# Designing a minibinder for a bacterial SCP2 domain

How does a small protein grip a surface that mixes greasy side chains, charged groups and an exposed strand edge? This site on a bacterial SCP2 domain-containing protein has all three, and any polar group a binder buries there needs a partner to replace the water it loses.

Target sequence: MPATLSLVDYFSVALPNILRQRAQHATAAGVNIRFVVTGRGGGTWTLRLRPPSACVVQGAEWKADLIVSITVPQMRHMLAGTFDARRAIARGDIDLRGDVSLLKHVAFLLQAQNPAGQTAQAL

The starting design is a 90-residue minibinder: DVINMVVNPFKKDGKLIVELRIMNFVPAPKTDDPKAKEEAYKKIAEQIKKDIMEMIKEQYPGKKAYLKSMKVDENGDLTAEFEVKDEEEN

Computed backbone of the complex, before any changes:
């Protein structure tokens, strides 16, 4: 029995379901955000958060307004609500390129993942 | 109806392919009538095709999407494949 959600399963299963459940909010963002998750168990995904449908796009073929480069352990902390943004930046475990004001849309996705009692410390 | 999906653009044999998958795609009409179920599936599938073609036009200006396949598999997932290529010459 799997005890933890893999990042591939998060981006391929959990996140598309969250976008479907929160479609109105997800499409209202009007932006594309890419996650480049480095290390074993990582990958590259581009979130299309704009009309007509929000979706998860595999890879980096489609355009991105913000690129979040982050290590596998730090991405897992982010999903678990244990991410320390200041420490991760200081250690070089996360890098942001593009319009960083778009990080508020990352927080939306993390709140849907952790609905009760936990607040994600997203950038 | 807004439909969220996983999209996989890639190149194969010099062609640009866009695959999509929607997990647990189960239209659930409130009837046991097989004809009403089929009509509900067709309506949703047409909306998905329209949405994907709009997304492809946004990402690849000047190109067109051509539907190669669209089906619901044995796990209840909708899968589809589009080829993206230049519009025909004038």
């Amino acid at each position: 029995m799997p005890a933890t959600l893999s990042l591939v399963d998060y981006f391929s299963v959990a996140l598309p379901n969250i976008l479907r459940q929160r479609a109105q909010h997800a499409t209202a963002a009007g932006v594309n955000i890419r996650f480049v998750v480095t290390g074993r168990g990582g990958g590259t995904w581009t979130l299309r958060l704009r009309p007509p449908s929000a979706c998860v796009v595999q890879g980096a073929e489609w355009k991105a307004d913000l690129i979040v480069s982050i290590t596998v352990p730090q991405m897992r902390h982010m999903l678990a609500g244990t991410f320390d943004a200041r420490r991760a930046i200081a250690r070089g475990d996360i890098d942001l390129r593009g319009d960083v004001s778009l990080l508020k849309h990352v927080a939306f996705l993390l709140q849907a993942q952790n609905p009760a009692g936990q607040t994600a410390q997203a950038l | 109806d807004v439909i969220n999906m996983v999209v996989n653009p890639f190149k194969k044999d010099g062609k640009l392919i866009v695959e999509l998958r929607i997990m647990n795609f189960v239209p659930a009409p409130k009837t046991d009538d097989p004809k009403a179920k089929e009509e509900a599936y067709k309506k949703i599938a047409e909306q998905i095709k329209k949405d994907i073609m709009e997304m492809i036009k946004e990402q690849y200006p000047g190109k067109k999407a051509y539907l190669k396949s669209m089906k619901v598999d044995e796990n209840g997932d909708l899968t589809a494949e589009f080829e993206v290529k230049d519009e025909e010459e004038n």

All structures and binding effects here come from computational prediction, not from experiments. Each candidate is compared with the parent sequence, the best design up to that point. Residues belong to the binder unless marked as the target's.

## 1. What do I3->V and V6->A do?

Loop residue I3 has no stable target contact, while V6, in the first strand, rests on the target's S12 and P16.

Result: The pair is predicted to diminish binding. V3 grazes the target's R20 and A54, A6 only brushes its S12 and V56, and M55 leaves its C55. Alanine may be too short here, though the mutations are not tested separately.

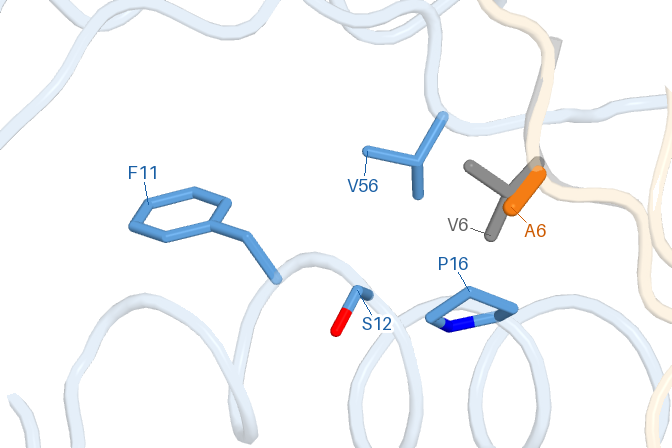
V6->A near target F11, S12, P16 and V56, with the old side chain gray, the new one orange and target residues blue. These views use one predicted model apiece and draw its polar contacts as dashes; only those that persist from model to model count as bonds in the text.

## 2. How does Y60->I fare?

Y60, in a loop, both packs against and hydrogen-bonds to the target's W62.

Result: This is a much poorer predicted binder, with no reliable placement on the target. Isoleucine has neither a flat ring nor a hydroxyl, and losing either could be responsible.

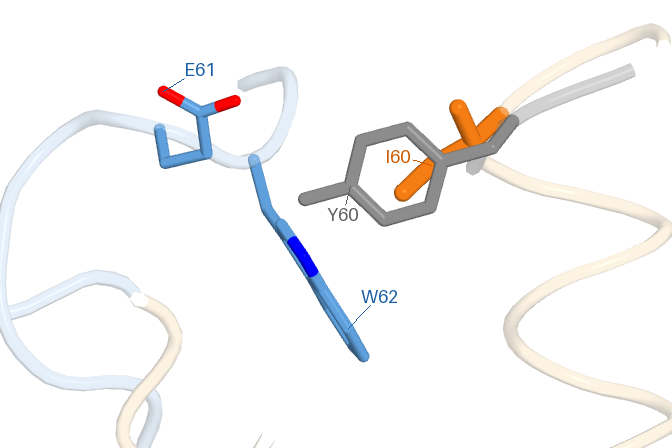
Y60->I laid onto the parent's pose, beside target E61 and W62.

## 3. What follows from M23->P and E58->T?

Loop residue M23 skims the target's S12. E58, on the first helix, forms salt bridges with the target's R48 and R50.

Result: The combination is computed to be strongly unfavorable. P23 still skims the target, but T58 makes no lasting contact, and nearby M55 and Q59 lose interactions. The missing salt bridges are a likely cause, although proline could also strain its loop.

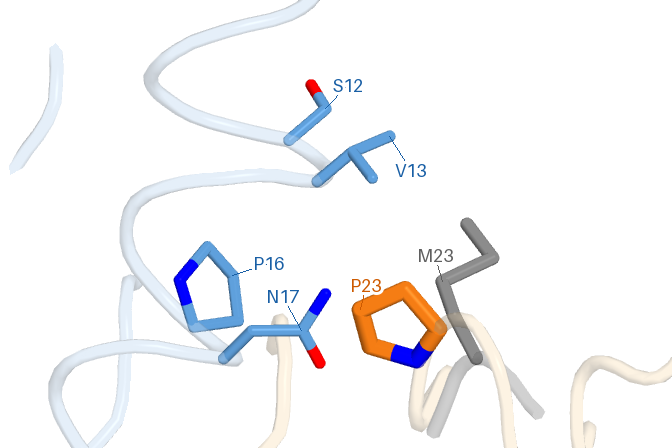
M23->P with target S12, V13, P16 and N17.

## 4. What happens with V7->A?

V7 pairs its strand backbone with the target's V56 and Q58, and its side chain lies against the target's C55, V57 and W62.

Result: Predicted binding diminishes. The backbone bonds survive, but A7 packs only on the target's V57. M23 gains the target's P16 while M55 loses its C55. A lone methyl group probably underfills this hydrophobic patch.

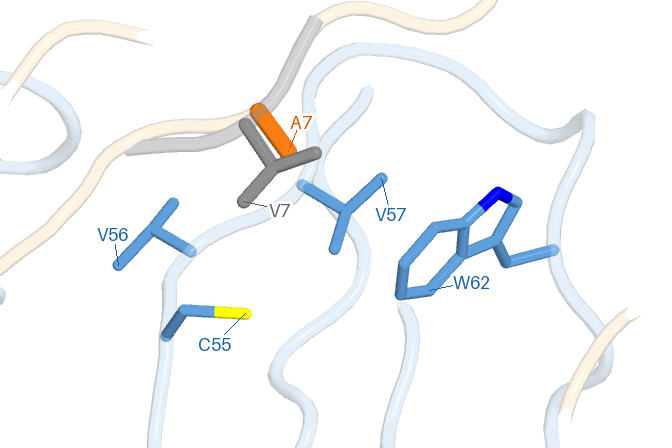
V7->A with target C55, V56, V57 and W62.

## 5. And V7->F?

An aromatic ring now replaces the valine that meets the target's C55, V57 and W62.

Result: This too is a poorer predicted binder. F7 keeps the same partners and backbone bonds, so contacts alone offer no explanation. Valine's compact, strand-friendly shape may fit better than either replacement.

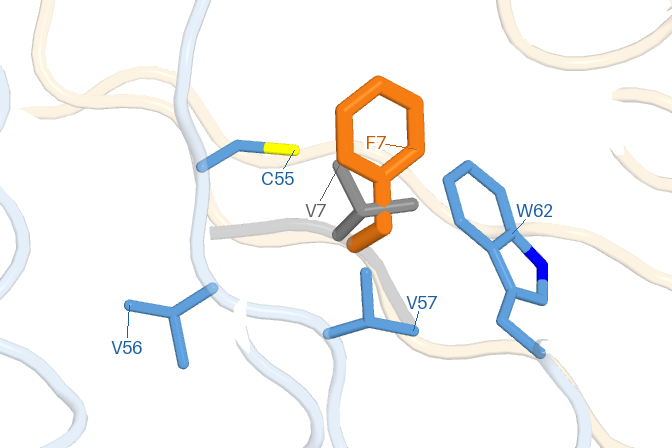
V7->F with target C55, V56, V57 and W62.

## 6. What about I3->G with E58->K?

I3 has no regular partner, whereas E58 pairs with the target's R48 and R50.

Result: The mutations are predicted to diminish binding sharply, and the complex has no trustworthy pose. Lysine would face two like charges, making repulsion plausible, though a contribution from glycine cannot be excluded.

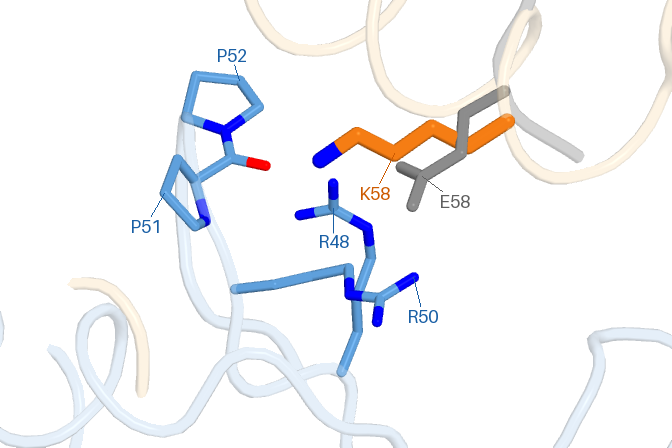
E58->K laid onto the parent's pose, near target R48, R50, P51 and P52.

## 7. How do I3->S and M23->L compare with the parent?

Both loop residues are marginal to the interface: I3 makes no consistent contact and M23 just reaches the target's S12.

Result: The candidate is a better predicted binder and becomes the parent sequence. L23 settles on the target's V13 and P16, while S3 lightly touches several target residues, including R20. Leucine may add hydrophobic burial and serine may suit an exposed spot, but their shares are unknown.

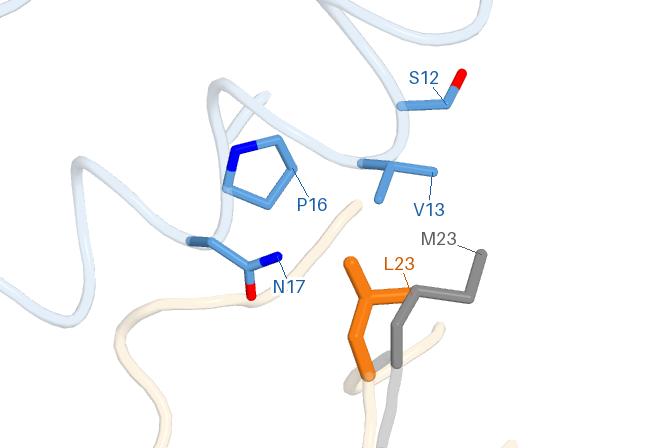
M23->L with target S12, V13, P16 and N17.

## 8. What comes of N4->E and E54->K?

Loop residue N4 lies on the target's P16 and R20, and helix residue E54 on the target's P52.

Result: The computed effect is very unfavorable. Both positions keep their partners and E4 adds the target's N17, while M55 loses its S53. These small shifts explain little, but K54 may bring unwelcome positive charge toward the target's arginines.

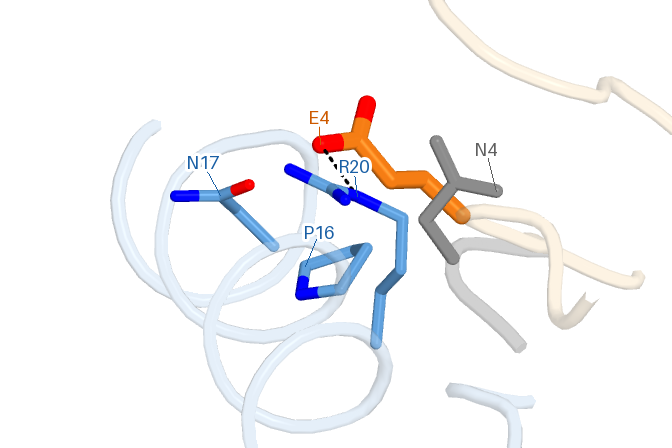
N4->E with target P16, N17 and R20.

## 9. Where do S3->Y and P9->E lead?

S3 touches the target only lightly. P9, in the first strand, sits against the target's V57, E61 and W62.

Result: A far poorer predicted binder emerges. Y3 engages the target's P52 and S53, and V2 its A23, but E9 loses the target's W62, and N8 and L23 lose their packing. A rearranged N-terminus could be responsible, as could an acid beside the target's E61.

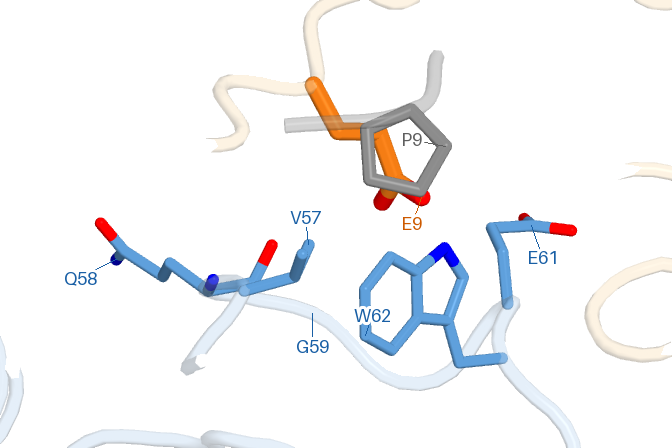
P9->E with target V57, Q58, G59, E61 and W62.

## 10. What does N4->G change?

This removes the side chain that leans on the target's P16 and R20.

Result: The mutation is predicted to boost binding and joins the parent sequence. The G4 backbone hydrogen-bonds to the target's N17, although M55 loses the target's C55. Glycine's size and flexibility probably let the main chain approach the target's helix.

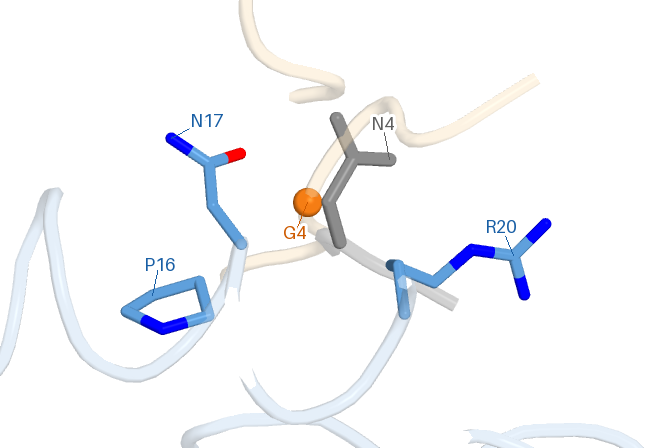
N4->G with target P16, N17 and R20.

## 11. How does G4->H perform?

Histidine replaces the glycine whose backbone bonds to the target's N17.

Result: Predicted binding diminishes greatly. H4 packs against the target's L19, R20 and A23 and bonds to that leucine's backbone, but the N17 link is gone. The ring seems to push the loop into a less suitable position despite the added contacts.

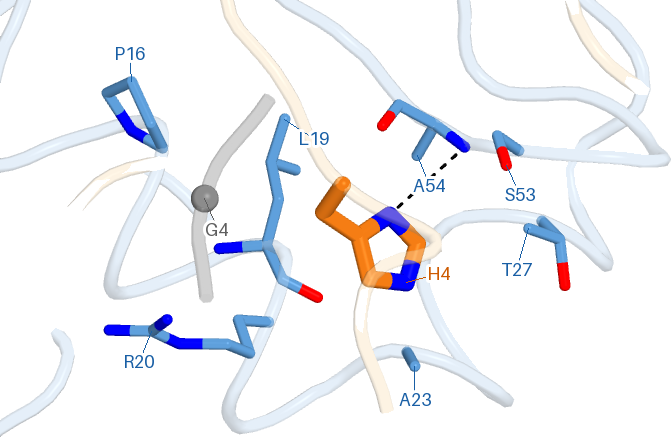
G4->H with the old binder laid onto the new pose, near target P16, L19, R20 and A23.

## 12. What is the effect of S3->D and M55->V?

In this parent, the S3 backbone bonds to the target's R20. Helix residue M55 spans the target's R48, P52, S53 and W62.

Result: Together they are computed to be highly unfavorable. D3 hardly reaches the target's R20, V55 loses its S53, and G4 loses its N17, though N8 gains a hydrogen bond to the target's Q58. Either a displaced loop or valine's shorter reach could account for this.

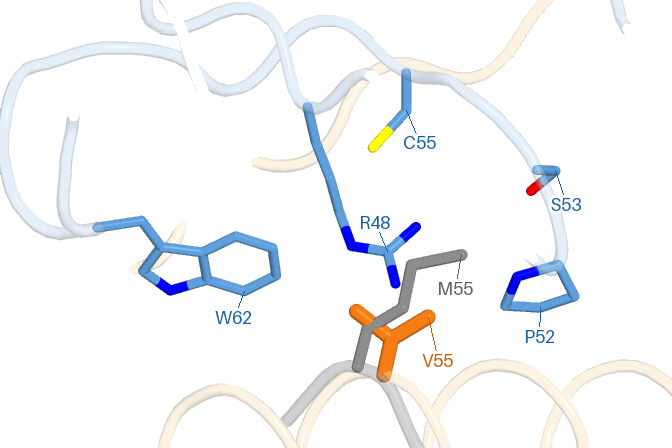
M55->V with target R48, P52, S53, C55 and W62.

## 13. What do V6->R and E58->Q bring?

V6 rests on the target's P16, and E58 bridges the target's R48 and R50.

Result: The candidate is a much poorer predicted binder, lacking a dependable pose. Glutamine keeps glutamate's shape without its charge, which fits a need for the salt bridges. However, a long, charged arginine at position 6 could be disruptive by itself.

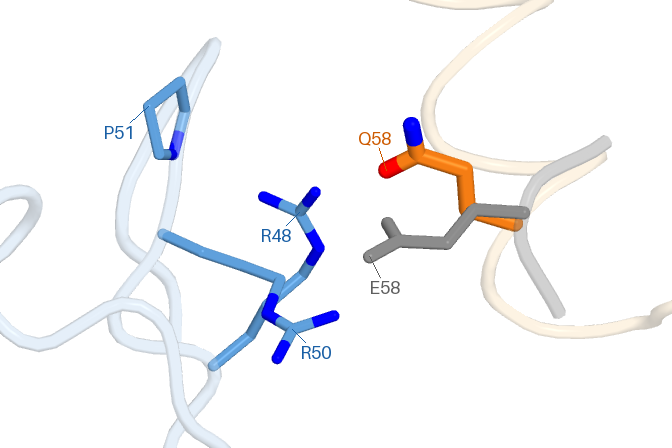
E58->Q laid onto the parent's pose, near target R48, R50 and P51.

## 14. What about G4->P with K11->Y?

G4 bonds to the target's N17, while strand residue K11 grazes the target's E61.

Result: These mutations are predicted to diminish binding substantially. Y11 remains peripheral, and P4 packs on the target's P16 and R20 without the hydrogen bond. Proline's rigid backbone, which lacks an NH, is the likelier cause.

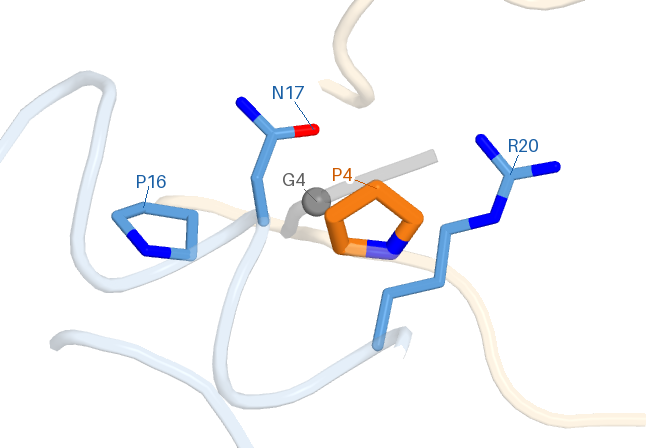
G4->P with target P16, N17 and R20.

## 15. How do G4->W and P9->N fare?

G4 supplies the bond to the target's N17, and P9 covers the target's V57, E61 and W62.

Result: The pair is computed to be very unfavorable. W4 trades its bond for packing on the target's P16 and R20. N9 hydrogen-bonds to the target's W62, but M55 and Y60 stop packing on that ring, and L23 leaves the target's P16. Both ends of the strand appear disturbed.

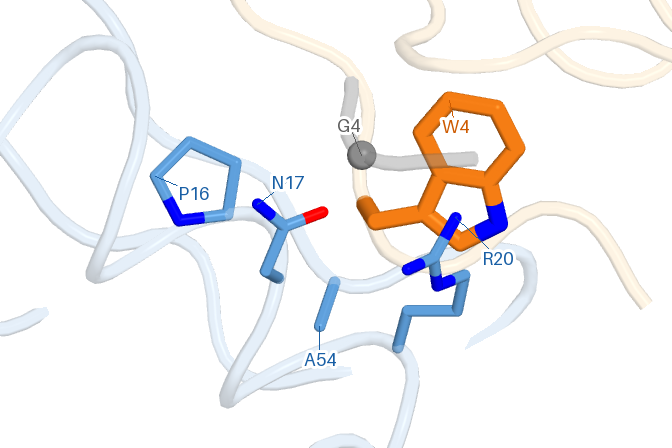
G4->W with target P16, N17, R20 and A54.

## 16. What happens with L23->V and Q59->L?

L23 lies on the target's V13 and P16. Helix residue Q59 packs on the target's W62 and bonds to the backbone of its K63.

Result: This is a far poorer predicted binder. V23 swaps the target's P16 for a backbone bond to its R20, and L59 meets the target's E61 and W62 but cannot make glutamine's hydrogen bond. S3 gains contacts while G4, M5 and V7 lose some, suggesting a wider shift that either mutation might cause.

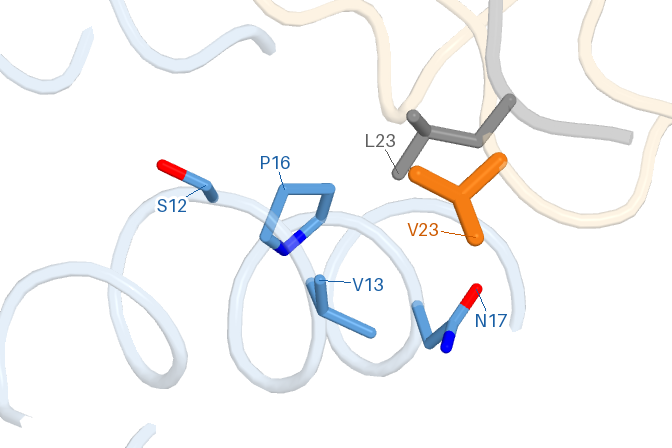
L23->V with target S12, V13, P16 and N17.

## 17. What follows from V2->S and K30->G?

Both are loop residues: V2 touches the target's Q21, and K30 has no persistent target contact.

Result: The combination is computed to be favorable, giving a new parent sequence. S2 packs on the target's N17 and hydrogen-bonds to its Q21, while L23 loses the target's P16. Serine plausibly suits these amides better than valine, though G30, still without a partner, could help indirectly.

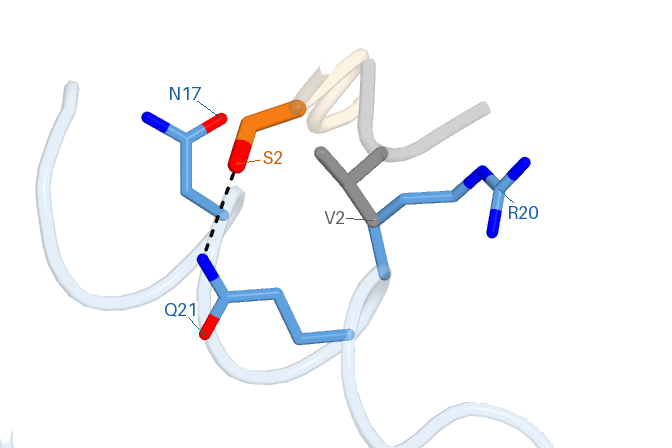
V2->S with target N17, R20 and Q21.

## 18. Where do G4->N and M5->V lead?

G4 bonds to the target's N17. Strand residue M5 packs on the target's S53 and C55 and pairs with the backbone of its V56.

Result: Predicted binding diminishes steeply. Both new residues only brush the target, and S2 slips off the target's N17, although M55 regains its C55. Asparagine has already proved less favorable than glycine here, and valine may further loosen the strand pairing.

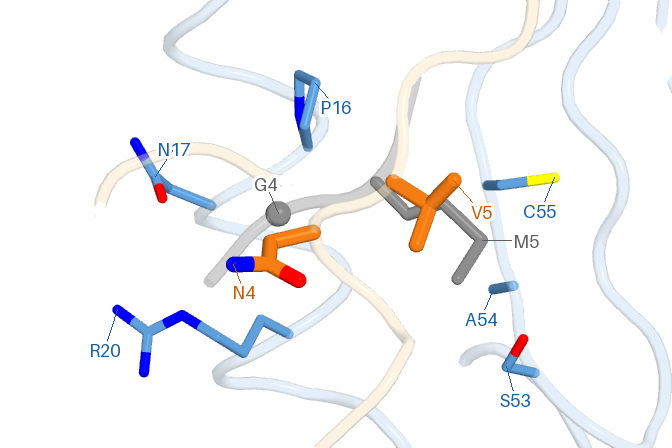
G4->N and M5->V with target P16, N17, R20, S53, A54 and C55.

## What this target wants from a binder

Candidate 17 is the best overall, carrying V2->S, I3->S, N4->G, M23->L and K30->G. It is a far better predicted binder than the starting design, with a confidently modelled interface.

Final sequence: DSSGMVVNPFKKDGKLIVELRILNFVPAPGTDDPKAKEEAYKKIAEQIKKDIMEMIKEQYPGKKAYLKSMKVDENGDLTAEFEVKDEEEN

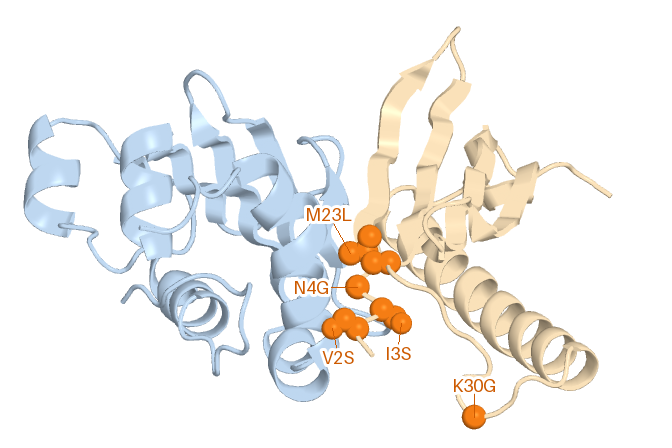
The final complex, with the target pale blue, the binder pale orange and side chains that differ from the start as orange spheres.

The predictions favor a binder strand that pairs with the target's V56 and Q58 through M5 and V7, with valine at position 7 rather than alanine or phenylalanine. Around it, nonpolar V6, P9, L23 and M55 cover the target's P16, V57, V13 and P52, respectively. The target's W62 is a hub, met by V7, P9, M55, Q59 and Y60. At position 60, tyrosine's combination of packing and hydrogen bonding is strongly preferred to isoleucine.

Near the target's N17 and Q21, the predictions favor a slim N-terminal loop: glycine at position 4, probably with serines at 2 and 3. Opposite the target's R48 and R50, they point to glutamate at position 58, although every replacement there comes with a second mutation. They argue against bulk at position 4 and, more tentatively, against positive charge at 54 or 58, polar residues at 9, and shorter side chains at 5, 6 or 55.